# Editing a minibinder against RNA polymerase subunit sigma-70

The binder covers a long, mostly helical surface of RNA polymerase subunit sigma-70. Hydrophobic patches lie among charged side chains, with a loop at one end, acidic residues in the middle and basic residues toward the other end.

Target sequence: MVEITTEEIGYMKKILECYYFAQDQQQKELRHALELQILLEQECKVSGMPYDSYGNGCSVSFPEGSYLQQLSIEIATHDVDAKRWMQKFKGLDKTHKINYRLNRLPKDQKETLLSVYRRGISVYKLAEKAGISTQAYHDRINTAIRHMLEVE

Starting minibinder, 93 residues: MSKIEKLLDEFEEVVKEVKGNEFAIFGALSFIAIMKRLVKLGNSPKDLYYLLLGMSQSAFDSVVDDADEEQKKKLKKIHKEMTAELNKKIKEA

Folding the sequences together gives this model.
Amino acid sequence: MVEITTEEIGYMKKILECYYFAQDQQQKELRHALELQILLEQECKVSGMPYDSYGNGCSVSFPEGSYLQQLSIEIATHDVDAKRWMQKFKGLDKTHKINYRLNRLPKDQKETLLSVYRRGISVYKLAEKAGISTQAYHDRINTAIRHMLEVE
Amino acid sequence: MSKIEKLLDEFEEVVKEVKGNEFAIFGALSFIAIMKRLVKLGNSPKDLYYLLLGMSQSAFDSVVDDADEEQKKKLKKIHKEMTAELNKKIKEA
Repeated sequence: MVEITTEEIGYMKKILECYYFAQDQQQKELRHALELQILLEQECKVSGMPYDSYGNGCSVSFPEGSYLQQLSIEIATHDVDAKRWMQKFKGLDKTHKINYRLNRLPKDQKETLLSVYRRGISVYKLAEKAGISTQAYHDRINTAIRHMLEVE
Repeated sequence: MSKIEKLLDEFEEVVKEVKGNEFAIFGALSFIAIMKRLVKLGNSPKDLYYLLLGMSQSAFDSVVDDADEEQKKKLKKIHKEMTAELNKKIKEA
């Protein structure tokens, strides 16, 4: 059978980088949406808008061009962007079986890849903590990626 | 407690039990938390019901593919009822 090439290992490394970048971006968008939601709540309390009116009085939209309307639009924008990033990392996972493959690795190999790609810790720091050379740590990464690619 | 608040509690409880991508589950729980804050405002403007509609869809889409068949049935029912109630509120506004 054909051996796994250096190019295939490099490609999977890029896939992992994109996968975790998309997760970071989704978390950023969700944090921004929450921050704006808190501002919206504060502005509704002080604005005198009929926000607390209900029953028959619940027919009012925010005035066009108002700060409250702008906040609601921005929250919706972050919601859409968070969904796009989620679709990206779920699509990468489906295509490349990322979680399936990671979960079939020995725990030490899985933790090696998570430390590098999910947590973004430098190889220099990881090698120093492990008491080995940076080249030896790169060899651990390549071995873990090779094993990941060997998982059907 | 409003019908929407009850549905959001049910939604959250199902999502907490879904086994899947942890960031997708976190995303869904985050949308539900934001929705709960919006609903507690005693909310009136049509704009907030549209925001709730979008976030409900986003939370559902985040987890539905990872849910097992029983969880999918619960999520689809909750999402359908949430959408119906929010559309009713939008029409009344």

The binder meets this surface with its second and third helices and the adjoining loops, reaching from target Phe62 to target Phe89 and Arg118. All structures and binding changes here are computed predictions, unconfirmed by measurement. Each mutant is made from the best design so far and compared with it.

## L48S

The predicted verdict on L48S is a large loss. Binder Leu48, in helix 3, rests against target Phe62, whereas the serine mutant has no reliable bound arrangement. A small polar side chain probably cannot replace the hydrophobic cover that leucine gives this ring. Leucine stays.

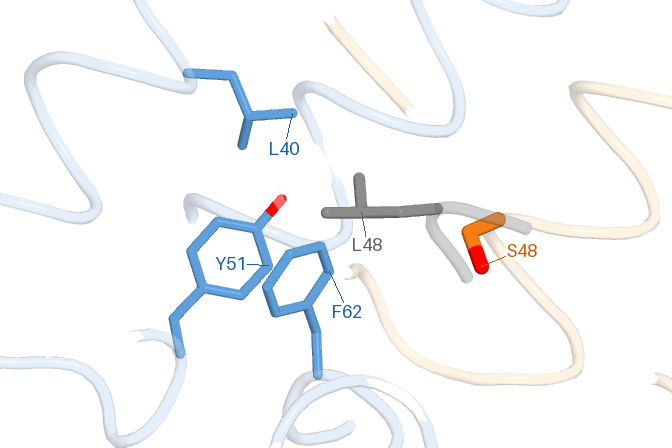
L48S beside target Leu40, Tyr51 and Phe62, with the old side chain gray, the new one orange and target residues blue. The close-ups each come from a single predicted structure, whose polar contacts are dashed; the text goes by what most predictions agree on, which may be fewer bonds.

## D61W

Under D61W, predicted affinity falls sharply. Binder Asp61, in helix 3, lies against target Lys83 and forms a salt bridge with it. Tryptophan removes the charge and adds bulk, either of which could explain why the mutant cannot be placed confidently. The edit is dropped.

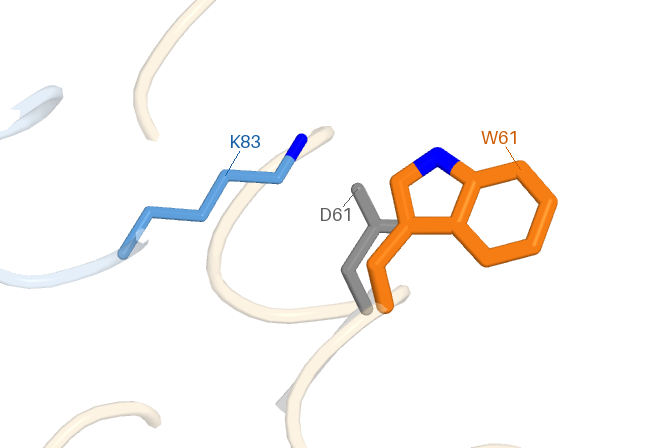
D61W near target Lys83, with the mutant laid onto the earlier design's pose.

## S44L

Incorporating S44L is expected to boost affinity. In the binder loop between helices 2 and 3, Ser44 only grazes target Tyr51, and leucine only grazes target Cys58. Elsewhere, binder Ala24 loses its contact with target Phe89. These contacts do not explain the gain. The mutant becomes the best design so far.

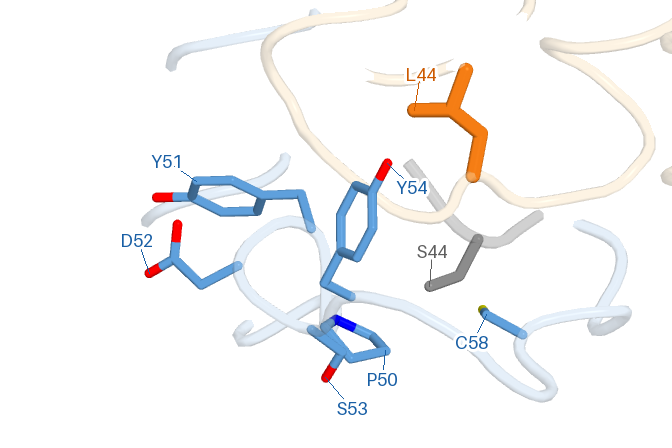
S44L beside target Pro50, Tyr51, Asp52, Ser53, Tyr54 and Cys58.

## D47G

For D47G, the computed verdict is a heavy loss. Binder Asp47, early in helix 3, touches target Phe62 and hydrogen-bonds to its backbone. With glycine, no dependable complex emerges. Having no side chain may both remove the packing and loosen the helix. Aspartate remains.

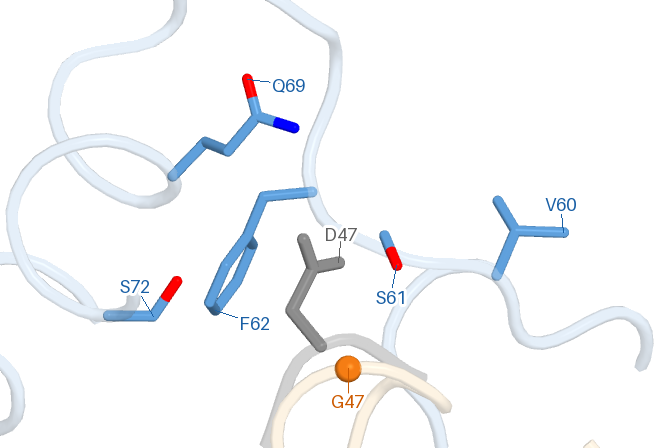
D47G with target Val60, Ser61, Phe62, Gln69 and Ser72.

## I34F

Under I34F, modelled affinity moves upward. Binder Ile34, in helix 2, contacts target Gln37, while phenylalanine also reaches target Glu41 and Ile75. Binder Arg37 gains a hydrogen bond to target Gln37, although binder Ser30 and Leu38 lose contact with target Leu30 and Gln37, respectively. The larger ring plausibly fills the space between the target helices better. I34F is carried forward with S44L.

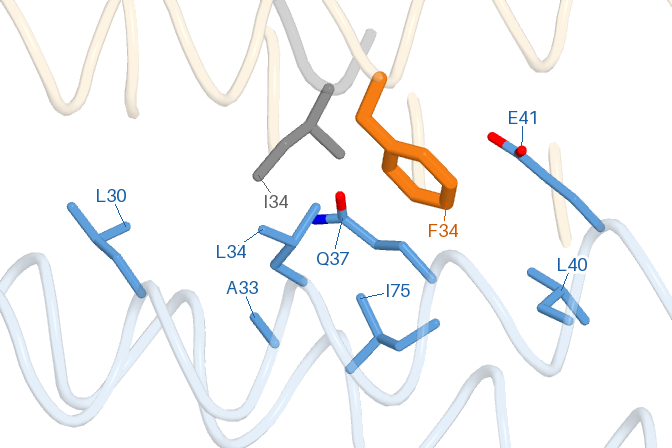
I34F among target residues including Leu34, Gln37, Glu41 and Ile75.

## D65E

Incorporating D65E is predicted to reduce affinity greatly. Binder Asp65, in helix 3, makes only glancing contact with target Lys90, yet the glutamate mutant has no trustworthy placement. The edit preserves the charge and adds just one methylene group, and the contacts do not account for so large an effect. It is discarded.

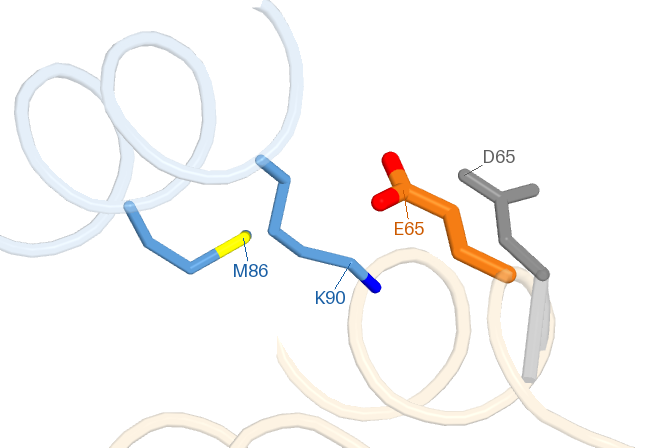
D65E near target Met86 and Lys90, with the mutant overlaid on the earlier design's pose.

## M55K

The predicted verdict on M55K is a large gain. Binder Met55, in helix 3, sits against target Asp79. Lysine keeps that contact and adds a salt bridge, so the likely benefit is a similarly long side chain whose tip now complements the acid.

Other contacts shift too. Binder Asn21 gains a hydrogen bond to target Asp93. Binder Phe34 trades packing against target Gln37 and Ile75 for packing against target Leu34 and a backbone hydrogen bond to Gln37, while binder Arg37 loses its bond to that glutamine. M55K joins the best design so far.

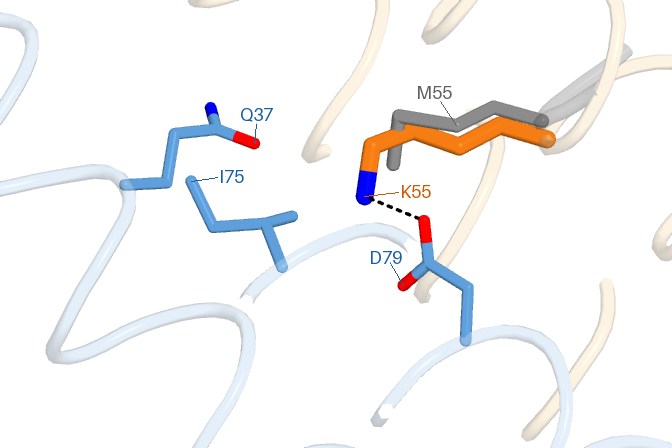
M55K with target Gln37, Ile75 and Asp79.

## E22D

Under E22D, predicted affinity hardly moves. Binder Glu22, in helix 2, forms a salt bridge with target Arg118, while the shorter aspartate makes no lasting contact with the target. The bridge appears to contribute little, as often happens when water competes for charged groups. Glutamate stays.

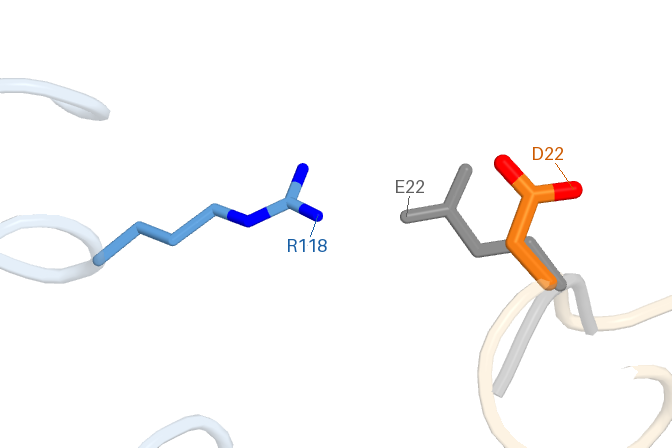
E22D beside target Arg118.

## D47T

Incorporating D47T is expected to leave affinity about the same. Threonine still leans on target Phe62 but gives up the hydrogen bond to its backbone and the contact with target Ser61. Binder Ser62 also parts from target Met86. Read alongside D47G, this suggests that having a side chain here, for packing or helix stability, matters more than the hydrogen bond. The edit is not kept.

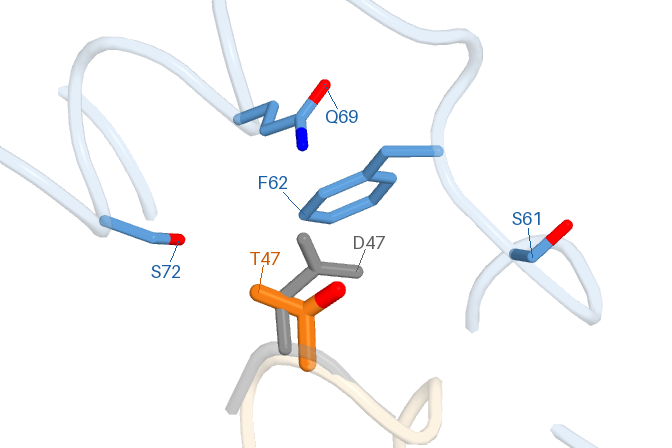
D47T with target Ser61, Phe62, Gln69 and Ser72.

## D66V

For D66V, the computed verdict is a severe loss. Binder Asp66, in helix 3, pairs its charge with target Lys90, and the valine mutant yields no convincing complex. Valine cannot form that salt bridge, and its branched shape suits helices poorly, so both effects may contribute. Aspartate is retained.

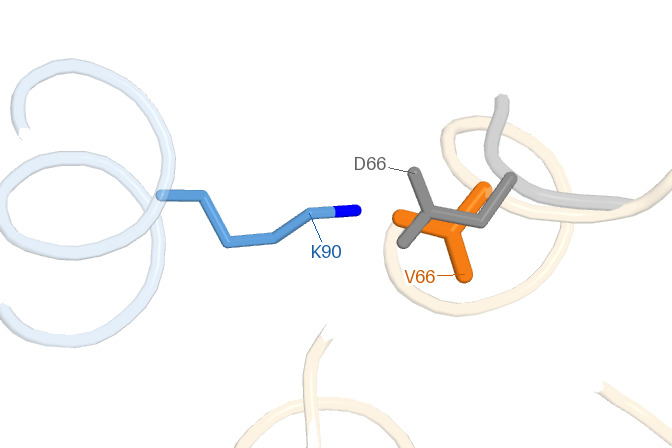
D66V near target Lys90, with the mutant laid onto the earlier design's pose.

## L48Y

Under L48Y, modelled affinity holds roughly steady. Binder Leu48 now contacts target Leu40 and Phe62, and tyrosine keeps both while reaching target Cys44. Binder Pro45 gains contact with target Tyr51, but binder Asp47 loses its hydrogen bond to the Phe62 backbone. Given the serine result, this position seems to need a sizeable nonpolar surface, which either leucine or tyrosine supplies. Leucine stays.

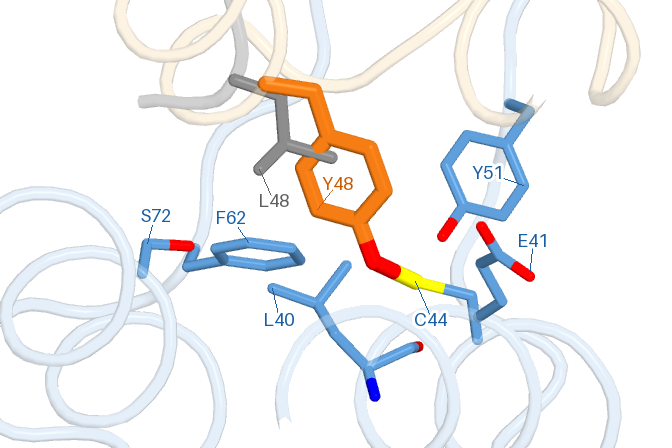
L48Y among target residues including Leu40, Cys44, Tyr51 and Phe62.

## F31L

Incorporating F31L makes little difference to predicted affinity. Binder Phe31, in helix 2, spans target Leu30 and Asp79, whereas leucine reaches only Leu30. Binder Asp65 also loses a salt bridge that it makes with target Lys90 in the best design so far. The hydrophobic contact with Leu30 may be all this position needs. Phenylalanine remains.

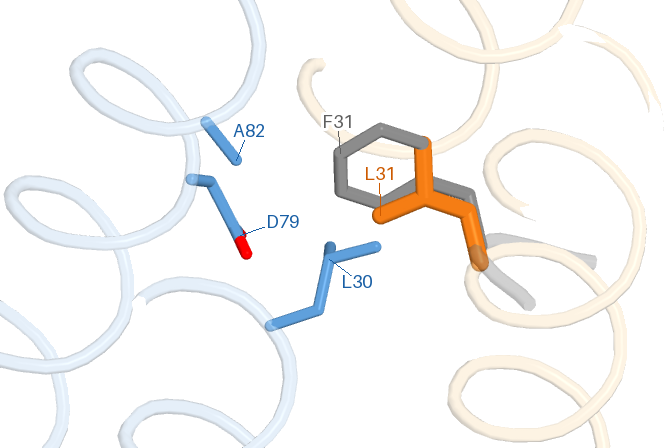
F31L with target Leu30, Asp79 and Ala82.

## L41I

The predicted verdict on L41I is neutral. Binder Leu41, in helix 2, merely brushes target Glu41, Lys45 and Tyr51. In the mutant, both Ile41 and binder Pro45 settle against target Met49. This packing lies at the edge of the interface and perhaps buries too little surface to matter. The edit is set aside.

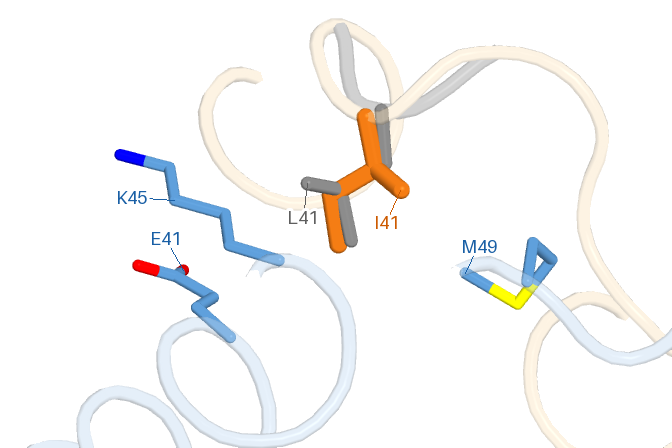
L41I beside target Glu41, Lys45 and Met49.

## L44I

Under L44I, computed affinity is essentially unchanged. Binder Leu44 skims target Pro50, while isoleucine contacts target Met49 and forms a backbone-to-backbone hydrogen bond with target Cys58. Binder Pro45 also meets Met49. The two isomers seem interchangeable in this loop, a reminder that added contacts need not improve a design. Leucine is kept.

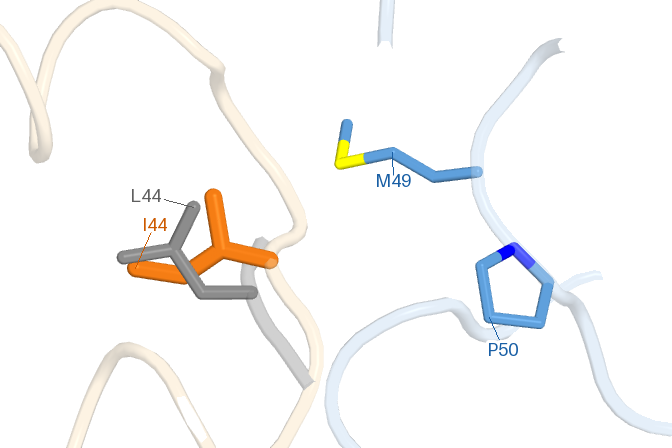
L44I beside target Met49 and Pro50.

## F23D

Incorporating F23D is expected to reduce affinity steeply. Binder Phe23, in helix 2, nestles among target Tyr19, Tyr20, Gln23, Phe89 and Arg118. Aspartate still touches Gln23 and Phe89, and adds a hydrogen bond to Gln23 and a salt bridge with Arg118, but it loses both tyrosines. Binder Glu22 meanwhile loses its own bridge to Arg118.

Farther away, binder Phe34 exchanges its contact with target Leu34 and its backbone bond to target Gln37 for packing against Gln37, to which binder Lys55 now hydrogen-bonds. The new polar bonds probably cannot repay the cost of replacing a ring with a charge in an aromatic pocket. The edit is dropped.

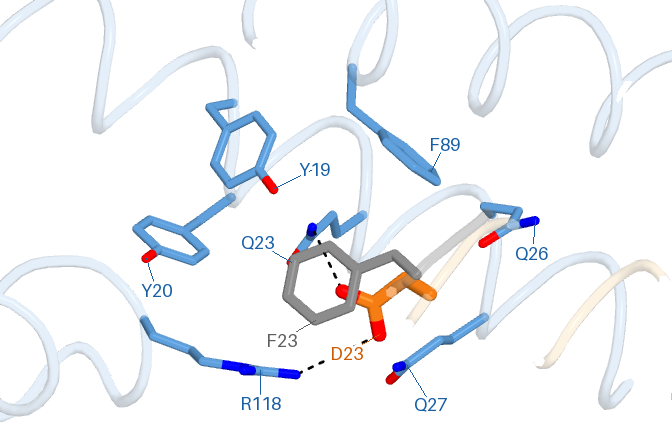
F23D among target residues including Tyr19, Tyr20, Gln23, Phe89 and Arg118.

## The design with S44L, I34F and M55K

The best design overall carries S44L, I34F and M55K, and is predicted to bind far better than the start, with a confidently modelled interface.

Final sequence: MSKIEKLLDEFEEVVKEVKGNEFAIFGALSFIAFMKRLVKLGNLPKDLYYLLLGKSQSAFDSVVDDADEEQKKKLKKIHKEMTAELNKKIKEA

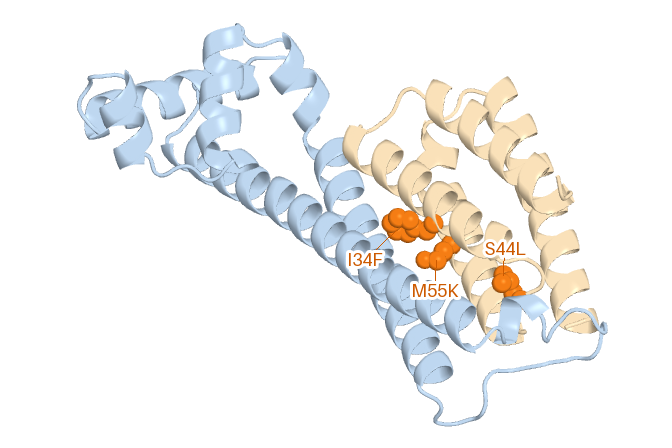
The whole final complex, with the target pale blue, the binder pale orange and the side chains changed by S44L, I34F and M55K as orange spheres.

## What this target wants from a binder

The predictions favor a hydrophobic anchor toward each end of the interface. Binder Phe23 fills the pocket lined by target Tyr19, Tyr20 and Phe89, and leucine or tyrosine at binder position 48 covers target Leu40 and Phe62. Elsewhere on the binder, they favor phenylalanine at 34 and leucine or isoleucine at 44, and accept aspartate or threonine at 47.

They also favor specific charge pairs: binder Lys55 with target Asp79, binder Asp61 with target Lys83, and binder Asp66 with target Lys90. Binder positions 22, 31 and 41 tolerate the conservative edits tried.

The binder changes they disfavor are a small polar or charged residue at either anchor, glycine at 47, and hydrophobic replacements for the aspartates at 61 and 66. Even lengthening Asp65 to glutamate is predicted to be costly, so chemical similarity alone does not make an edit safe.